The target was an O-methyltransferase from Mycoplasmatota.

Target sequence: MKTTISNIKNKALEEKVPIISAEGLLFLKKAIKDYQVKDILEIGSAVGYSAIEMAQIANHVTTIERDPQMVEKAKLNIKELGLEEKITLIFNDALSDEINFEERFDLIFIDAAKAQYEKFFNKYAPYLKPTGIIVTDNLNFHHLDINRVSRGTKGLIKRLNAFKLFLQNHSDYETVFSDIGDGMSISRRVSK

Starting binder sequence: MKKLLTEEEKKELIKEFLEAFENVDKNSPYPGSPNFIAFEELEKELKKILSEEELEKVYEKIEQ

Structure prediction before any mutation:
């Protein structure tokens, strides 16, 4: 059986690997087209699904993943689709001091550990081109109702709300939030 | 009736819960998945075993 993008998506869903929702992917692809994005940095590859989808319409995707099992799956998926020249997969913690780029990016996509979103933003925003955008996924934490969950689960939602406030209060970036998918945002440098 | 646990046993249970919380926060598992259920079950167990004062301290750590 030939490996397809649809087979990769369906296998991830069957295995309960979190991947971008269909609505979130459409939002992301529209942003890539509207902002004429060519070079992308992704934080959180998982099985490579979103990197592969972005590579269909962008010039190059660099993606960082720290989970060795996910990295092996992503490498295989990229290889079987013949996308090794369009996708660079980095096996490391995105917060590692070993990661340094000479290039700059048109889009930075953050889709990894929520507790680290502010740290990812602060570390990688300097690698953004002046006209580039930062896109964040999973801002609504699977649409859980804060009034219907345990206090422990409220703690998870509060961390996401703190990140949203960080973005809203940021002096150098203006952010637009959308409830599409699992909650998305687009951040751009403000004119000074 | 609350179980009689040593202070060391309570500390270990609290550690397990905090690790489960960080795992759910890090990996964003769907509700109903094994990791989310494990987190929920550890919270229920803490509620049965800890005093309200002890439980409040645990919640304050995750609510920062």
């Amino acid at each position: 059986m030939k490996t397809t993008i649809s087979n990769i998506k369906n296998k991830a869903l069957e295995e309960k690997v979190p991947i971008i929702s269909a609505e979130g992917l459409l939002f992301l692809k529209k942003a890539i087209k509207d902002y004429q994005v060519k070079d992308i940095l992704e934080i959180g590859s998982a099985v490579g699904y979103s990197a592969i989808e972005m590579a269909q319409i962008a010039n190059h995707v660099t993606t960082i993943e720290r989970d060795p099992q996910m990295v092996e799956k992503a490498k295989l998926n990229i290889k079987e689709l013949g996308l090794e020249e369009k996708i660079t997969l980095i096996f490391n913690d995105a917060l590692s001091d070993e990661i340094n780029f000479e290039e700059r990016f048109d889009l930075i996509f953050i889709d990894a550990a929520k507790a680290q979103y502010e740290k990812f933003f602060n570390k990688y925003a300097p690698y953004l081109k002046p006209t580039g955008i930062i896109v964040t996924d999973n801002l609504n934490f699977h649409h859980l109702d804060i009034n219907r969950v345990s206090r422990g689960t409220k703690g998870l939602i509060k961390r996401l709300n703190a990140f949203k406030l960080f973005l809203q209060n940021h002096s150098d970036y203006e952010t637009v939030f959308s409830d599409i998918g699992d909650g998305m945002s687009i951040s751009r440098r403000v004119s000074k | 009736m609350k179980k009689l646990l040593t202070e060391e046993e309570k500390k270990e249970l609290i550690k397990e819960f905090l690790e489960a919380f960080e795992n759910v926060d890090k990996n964003s598992p769907y509700p109903g998945s094994p990791n989310f259920i494990a987190f929920e079950e550890l919270e229920k167990e803490l509620k049965k075993i800890l005093s309200e004062e002890e439980l409040e301290k645990v919640y304050e750590k995750i609510e920062q």

All structures and effects described here were computed, with outcomes judged from the modelled interface, and none was measured experimentally.

## Mutant 1: F36Y/E52P

F36Y/E52P left predicted binding essentially unchanged, and the starting sequence remained the working design. In the binder's second helix, Tyr36 lay against target Phe141 as Phe36 had, while its hydroxyl added a hydrogen bond to target Thr153 without evident benefit. Binder position 52, in the third helix, made no lasting contact in either form.

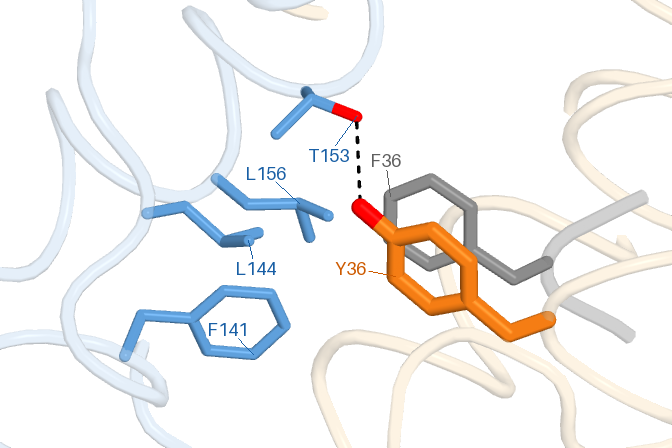
F36Y, with the old side chain in gray, the new one in orange, and target Phe141, Leu144, Thr153 and Leu156 in blue. Only one of the repeated predictions is pictured each time, with dashes for its possible hydrogen bonds; only those that persist from model to model count as bonds in the text.

## Mutant 2: P31I/E56P

P31I/E56P was a poorer predicted binder. The binder's loop residue Pro31 had rested on target His142 and Leu144, and its Glu56 had formed a salt bridge with target Arg151. The mutant could not be placed reliably. Proline at 56 removed a charge and may have distorted the third helix, although neither change was tested alone.

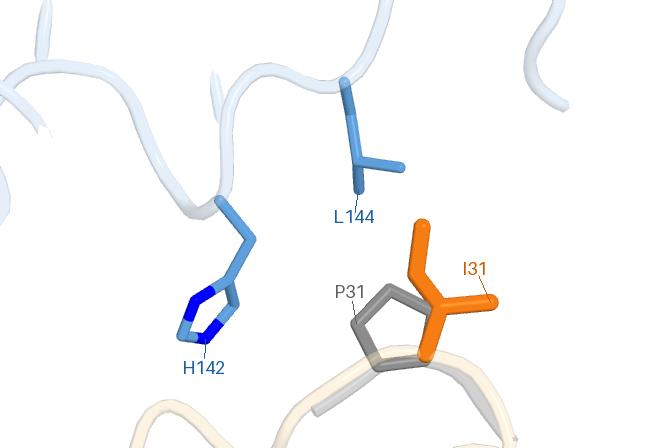
P31I laid onto the working design's pose, beside target His142 and Leu144.

## Mutant 3: Y30Q/I62L

By the score, Y30Q/I62L was level with the working design and was not retained. In the binder's loop, Gln30 preserved the tyrosine's contact with target His142. In its third helix, Ile62 had sat against target Gly152, whereas Leu62 only grazed Gly152 and Arg159, suggesting that a close fit there was dispensable.

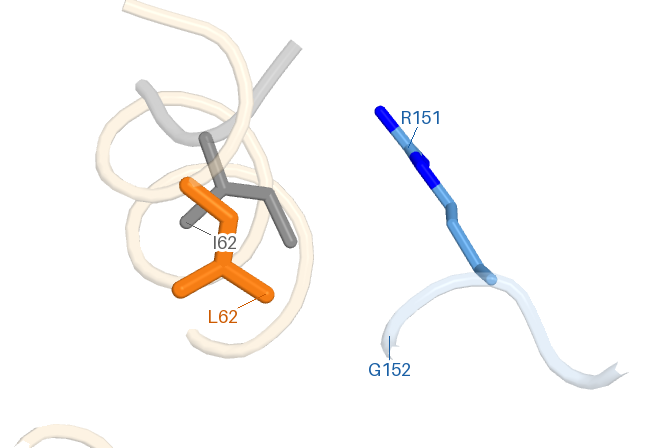
I62L beside target Arg151 and Gly152.

## Mutant 4: F21M/K26V

F21M/K26V made no appreciable difference to predicted binding and was set aside. In the binder's first helix, Met21 kept the phenylalanine's contacts with target Leu156 and Arg159, but not Gly155. Binder Lys26 had lain near the like-charged target Arg66, whereas Val26 met target Phe141 and His142 in a shifted pose. Any relief from repulsion may have been offset by losses, including the salt bridge from binder Asp25 to target Arg159.

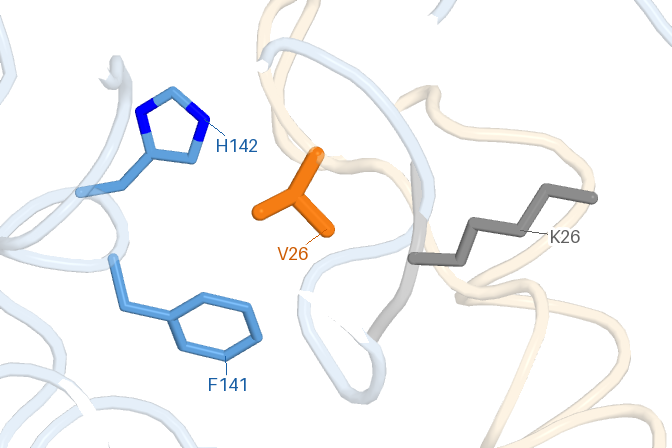
K26V with target Phe141 and His142, the old binder laid onto the new pose.

## Mutant 5: E43R/I62V/E63R

Predicted binding was much weaker for E43R/I62V/E63R. Binder Glu43, in the second helix, had hydrogen-bonded to target Ser150 and the backbone of Gly152, a residue also touched by binder Ile62. Binder Glu63 had paired with target Arg151 and Lys158. No dependable pose emerged, plausibly because two arginines now faced an already positive surface.

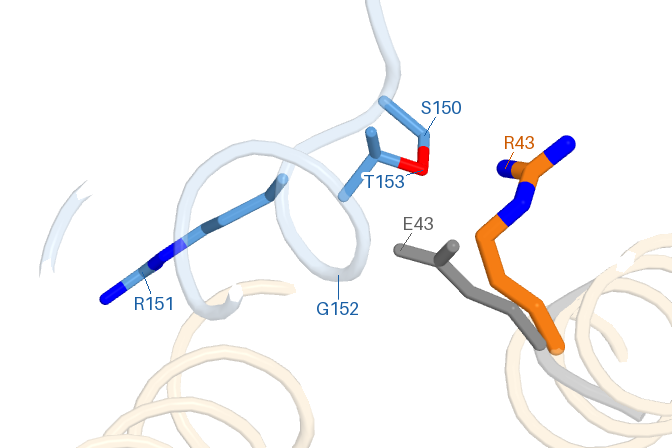
E43R laid onto the working design's pose, with target Ser150, Arg151, Gly152 and Thr153.

## Mutant 6: E43S/Y59Q

E43S/Y59Q was far inferior by the score, and its placement on the target was uncertain. Serine was probably too short to reproduce the hydrogen bonds of binder Glu43, while glutamine lacked the ring that Tyr59, in the third helix, had laid against target Arg151. Both mutants lacking Glu43 thus fared badly, implicating that residue without isolating it.

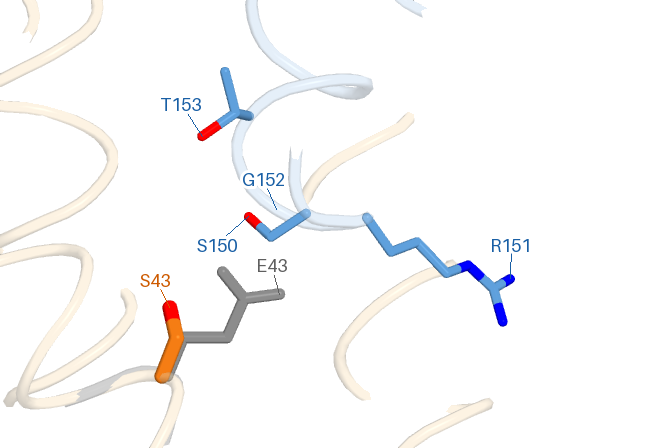
E43S superposed on the working design's pose, near target Ser150 through Thr153.

## Mutant 7: V24P/P29S/F36Y

V24P/P29S/F36Y was expected neither to help nor to hurt, and was not kept. In the binder's loop, Val24 had contacted target Leu156, and the Pro29 backbone had hydrogen-bonded to target His142; their replacements made only glancing contacts. As the pose moved, binder position 36 left target Phe141 and hydrogen-bonded to Thr153. New backbone bonds from binder Glu22 and Asn23 to target Gln116 and Arg66, respectively, may have compensated for the losses.

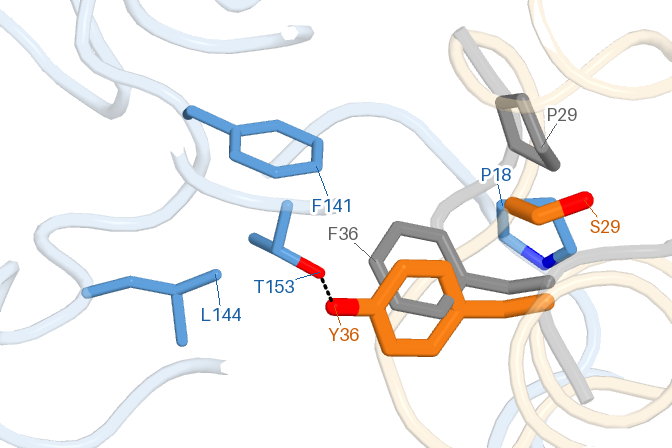
F36Y and P29S with target Pro18, Phe141, Leu144 and Thr153, the old binder laid onto the new pose.

## Mutant 8: F21V/N27G

F21V/N27G was predicted to bind more tightly and became the working design. Binder Phe21 had covered target Gly155, Leu156 and Arg159, but Val21 reached only Leu156. Binder position 27 skimmed target Pro18 before and after. These local contacts did not explain the gain. Glycine may have let the loop settle differently, consistent with a new contact between binder Pro34 and target Lys16.

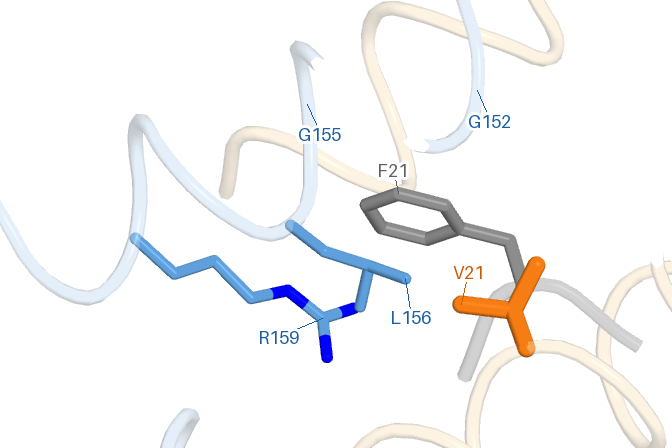
F21V with target Gly152, Gly155, Leu156 and Arg159.

## Mutant 9: S28H/F39L

S28H/F39L was a much poorer predicted binder than the new working design. Binder Ser28 had hydrogen-bonded to target Lys114 and, through its backbone, His142. Binder Phe39, in the second helix, had covered target Gly152, Thr153 and Leu156. The mutant had no trustworthy pose; histidine may have fitted the serine's site poorly, and leucine may have filled less of the flat surface over the target glycine.

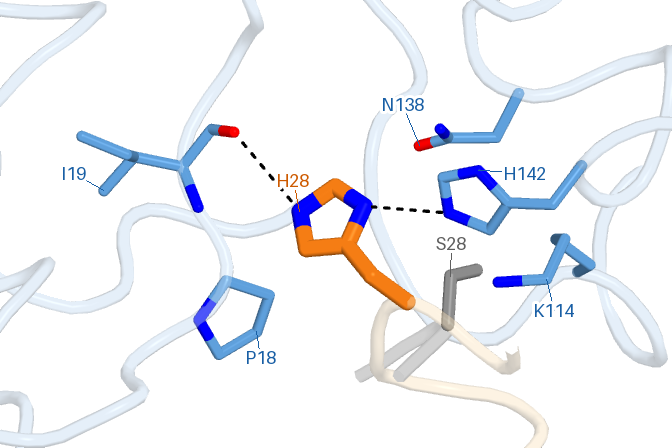
S28H among target Pro18, Ile19, Lys114, Asn138 and His142.

## Mutant 10: S28H/I62G

With S28H/I62G, predicted binding was weaker. Binder His28 rested on target Pro18, giving up both of the serine's hydrogen bonds. Binder Gly62 kept a backbone bond to target Arg159 but lost the isoleucine's packing against Gly155 and Leu156. Since the preceding mutant shared S28H and fell further, F39L appeared more costly than I62G.

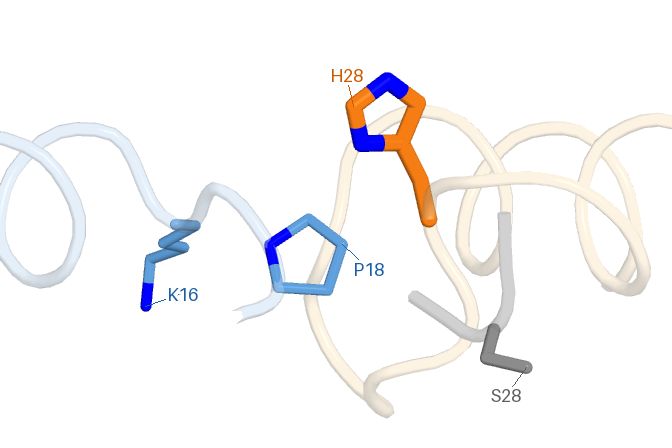
S28H with target Lys16 and Pro18, the old binder laid onto the new pose.

## Mutant 11: V21F/P31D/S33D

V21F/P31D/S33D was superior by the score and was carried forward. In a shifted pose, the restored binder Phe21 spanned target Ala115, Gly155, Leu156 and Arg159, where valine had met only Leu156. Binder Asp31 exchanged the proline's packing on target Leu144 for light contact with Lys16 and His142, and binder position 33 still had no stable partner. Broader aromatic packing and added negative charge near a basic surface could both have contributed, as could new hydrogen bonds from binder Asn23 to target Arg66 and Gln116.

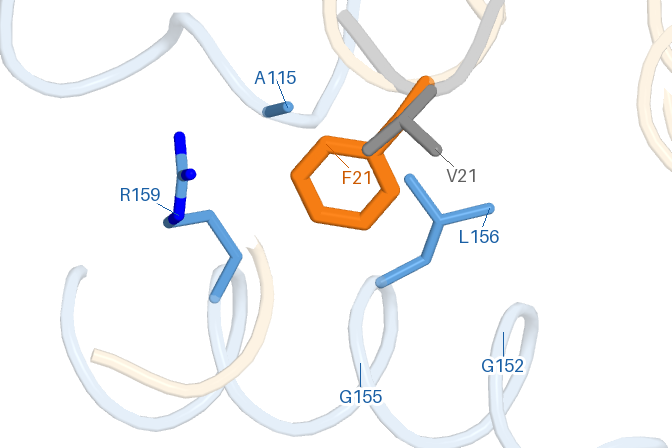
V21F with target Ala115, Gly152, Gly155, Leu156 and Arg159, the old binder laid onto the new pose.

## Mutant 12: G27N/Y30A

G27N/Y30A was expected to hurt binding considerably. Binder Gly27 had brushed target Pro18, Lys114, Phe141 and His142, whereas Asn27 leaned on Pro18 alone. Binder Ala30 lost the tyrosine's packing against target Leu144 and scarcely reached His142. Reduced loop flexibility or lost side-chain bulk could have been responsible; the longer glutamine had earlier been tolerated at position 30.

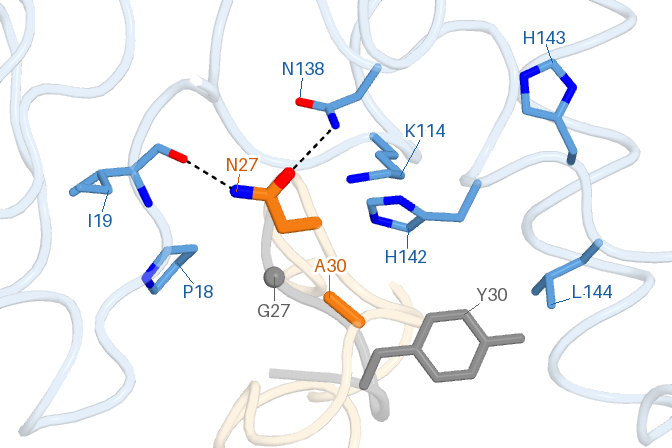
G27N and Y30A with target residues including Pro18, Lys114, His142 and Leu144.

## Mutant 13: E22D/V24G/G27A

E22D/V24G/G27A was predicted to bind far more weakly. Binder Glu22 had made a salt bridge with target Arg159 and a backbone bond to Gln116, neither of which the shorter Asp22 retained. Binder Gly24 lost both the valine's packing on target Leu156 and its backbone bond with Lys114. Binder Ala27, like glycine, made only marginal contacts, so the losses at 22 and 24 offered the more direct explanation.

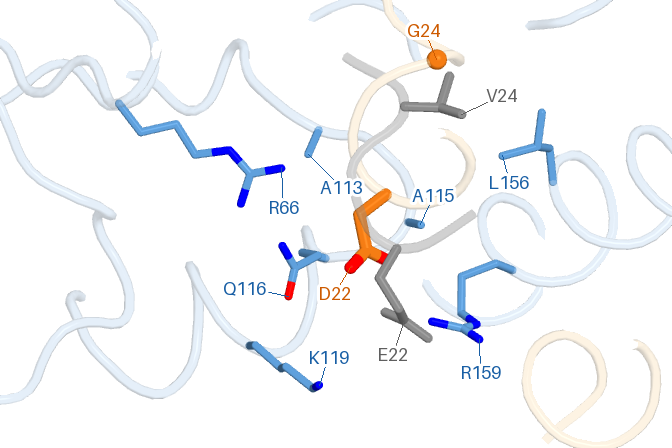
E22D and V24G with target residues including Arg66, Gln116, Leu156 and Arg159.

## Mutant 14: K26P/K47I

Predicted binding was stronger for K26P/K47I, which became the working design. Binder Lys26 had formed a salt bridge with target Asp111 and backbone bonds to Lys114, Asn138 and His142. Pro26 instead lay against target Phe141, while binder Asp25 gained a salt bridge with target Lys114 despite approaching the like-charged Asp111. Proline may have stiffened the loop in a favorable shape. Binder position 47 had no persistent contact either way, though an indirect effect remained possible.

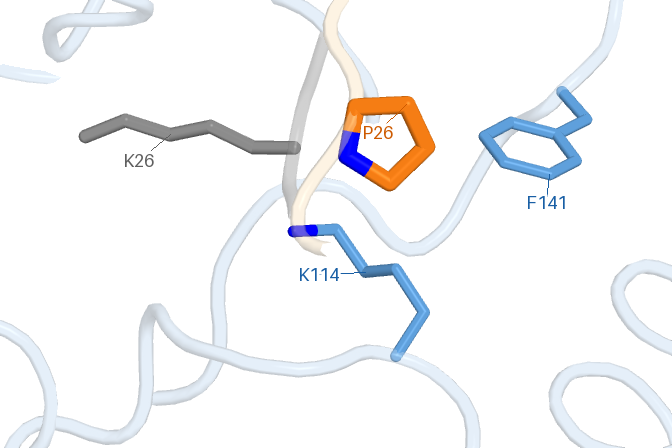
K26P with target Lys114 and Phe141, the old binder laid onto the new pose.

## Mutant 15: N23D/I62P

N23D/I62P was markedly inferior by the score. Binder Asn23, at the end of the first helix, had rested against target Arg66, while binder Ile62 had only lightly met target Arg151, Gly152 and Arg159. With no reliable pose, the contacts could not explain the decline. Proline may have disrupted the binder's helix beside Glu63.

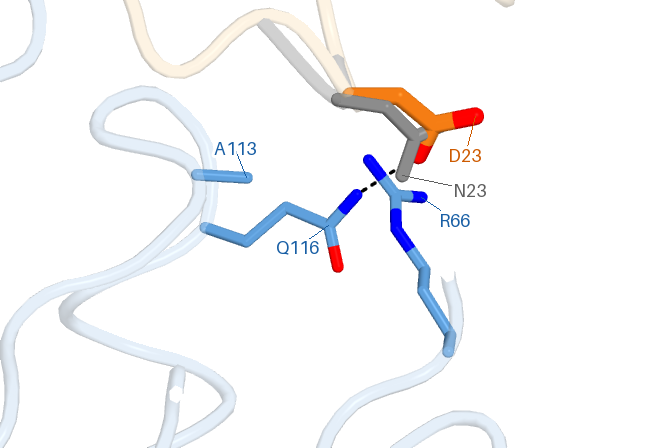
N23D with target Arg66, Ala113 and Gln116.

## The resulting design and its interface

The best design was mutant 14, a far better predicted binder than the start, from which it differed by K26P/N27G/P31D/S33D/K47I.

Final sequence: MKKLLTEEEKKELIKEFLEAFENVDPGSPYDGDPNFIAFEELEKELIKILSEEELEKVYEKIEQ

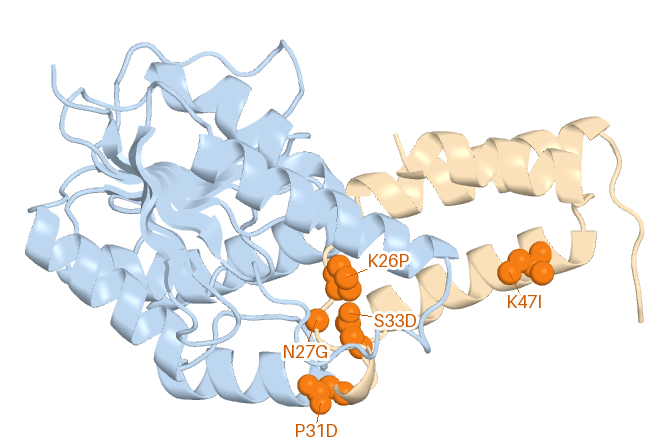
The final complex, with the target in pale blue, the binder in pale orange and side chains differing from the start as orange spheres.

Because changes came in groups, preferences at single positions remained inferences. The predictions favored aromatic binder residues, Phe21 and Phe39, over the target helix bearing Gly152, Gly155 and Leu156, although position 21 also accepted methionine and valine. Around this patch they favored acids: binder Glu22 facing target Arg159, Glu43 bonding to target Ser150 and Gly152, and Glu56 and Glu63 pairing with target Arg151, against which binder Tyr59 also lay.

In the binder's loop, the favored combination held Val24 against target Leu156, Asp25 by target Lys114, Pro26 on target Phe141 and Tyr30 on target Leu144, with small residues at 27 and 28 and aspartates at 31 and 33. The predictions disfavored designs that set arginines against the basic target helix, shortened binder residues 22, 24, 39 or 43 as tested here, cut Tyr30 to alanine, enlarged Gly27 or Ser28, or put proline at 56 or 62 in the third helix.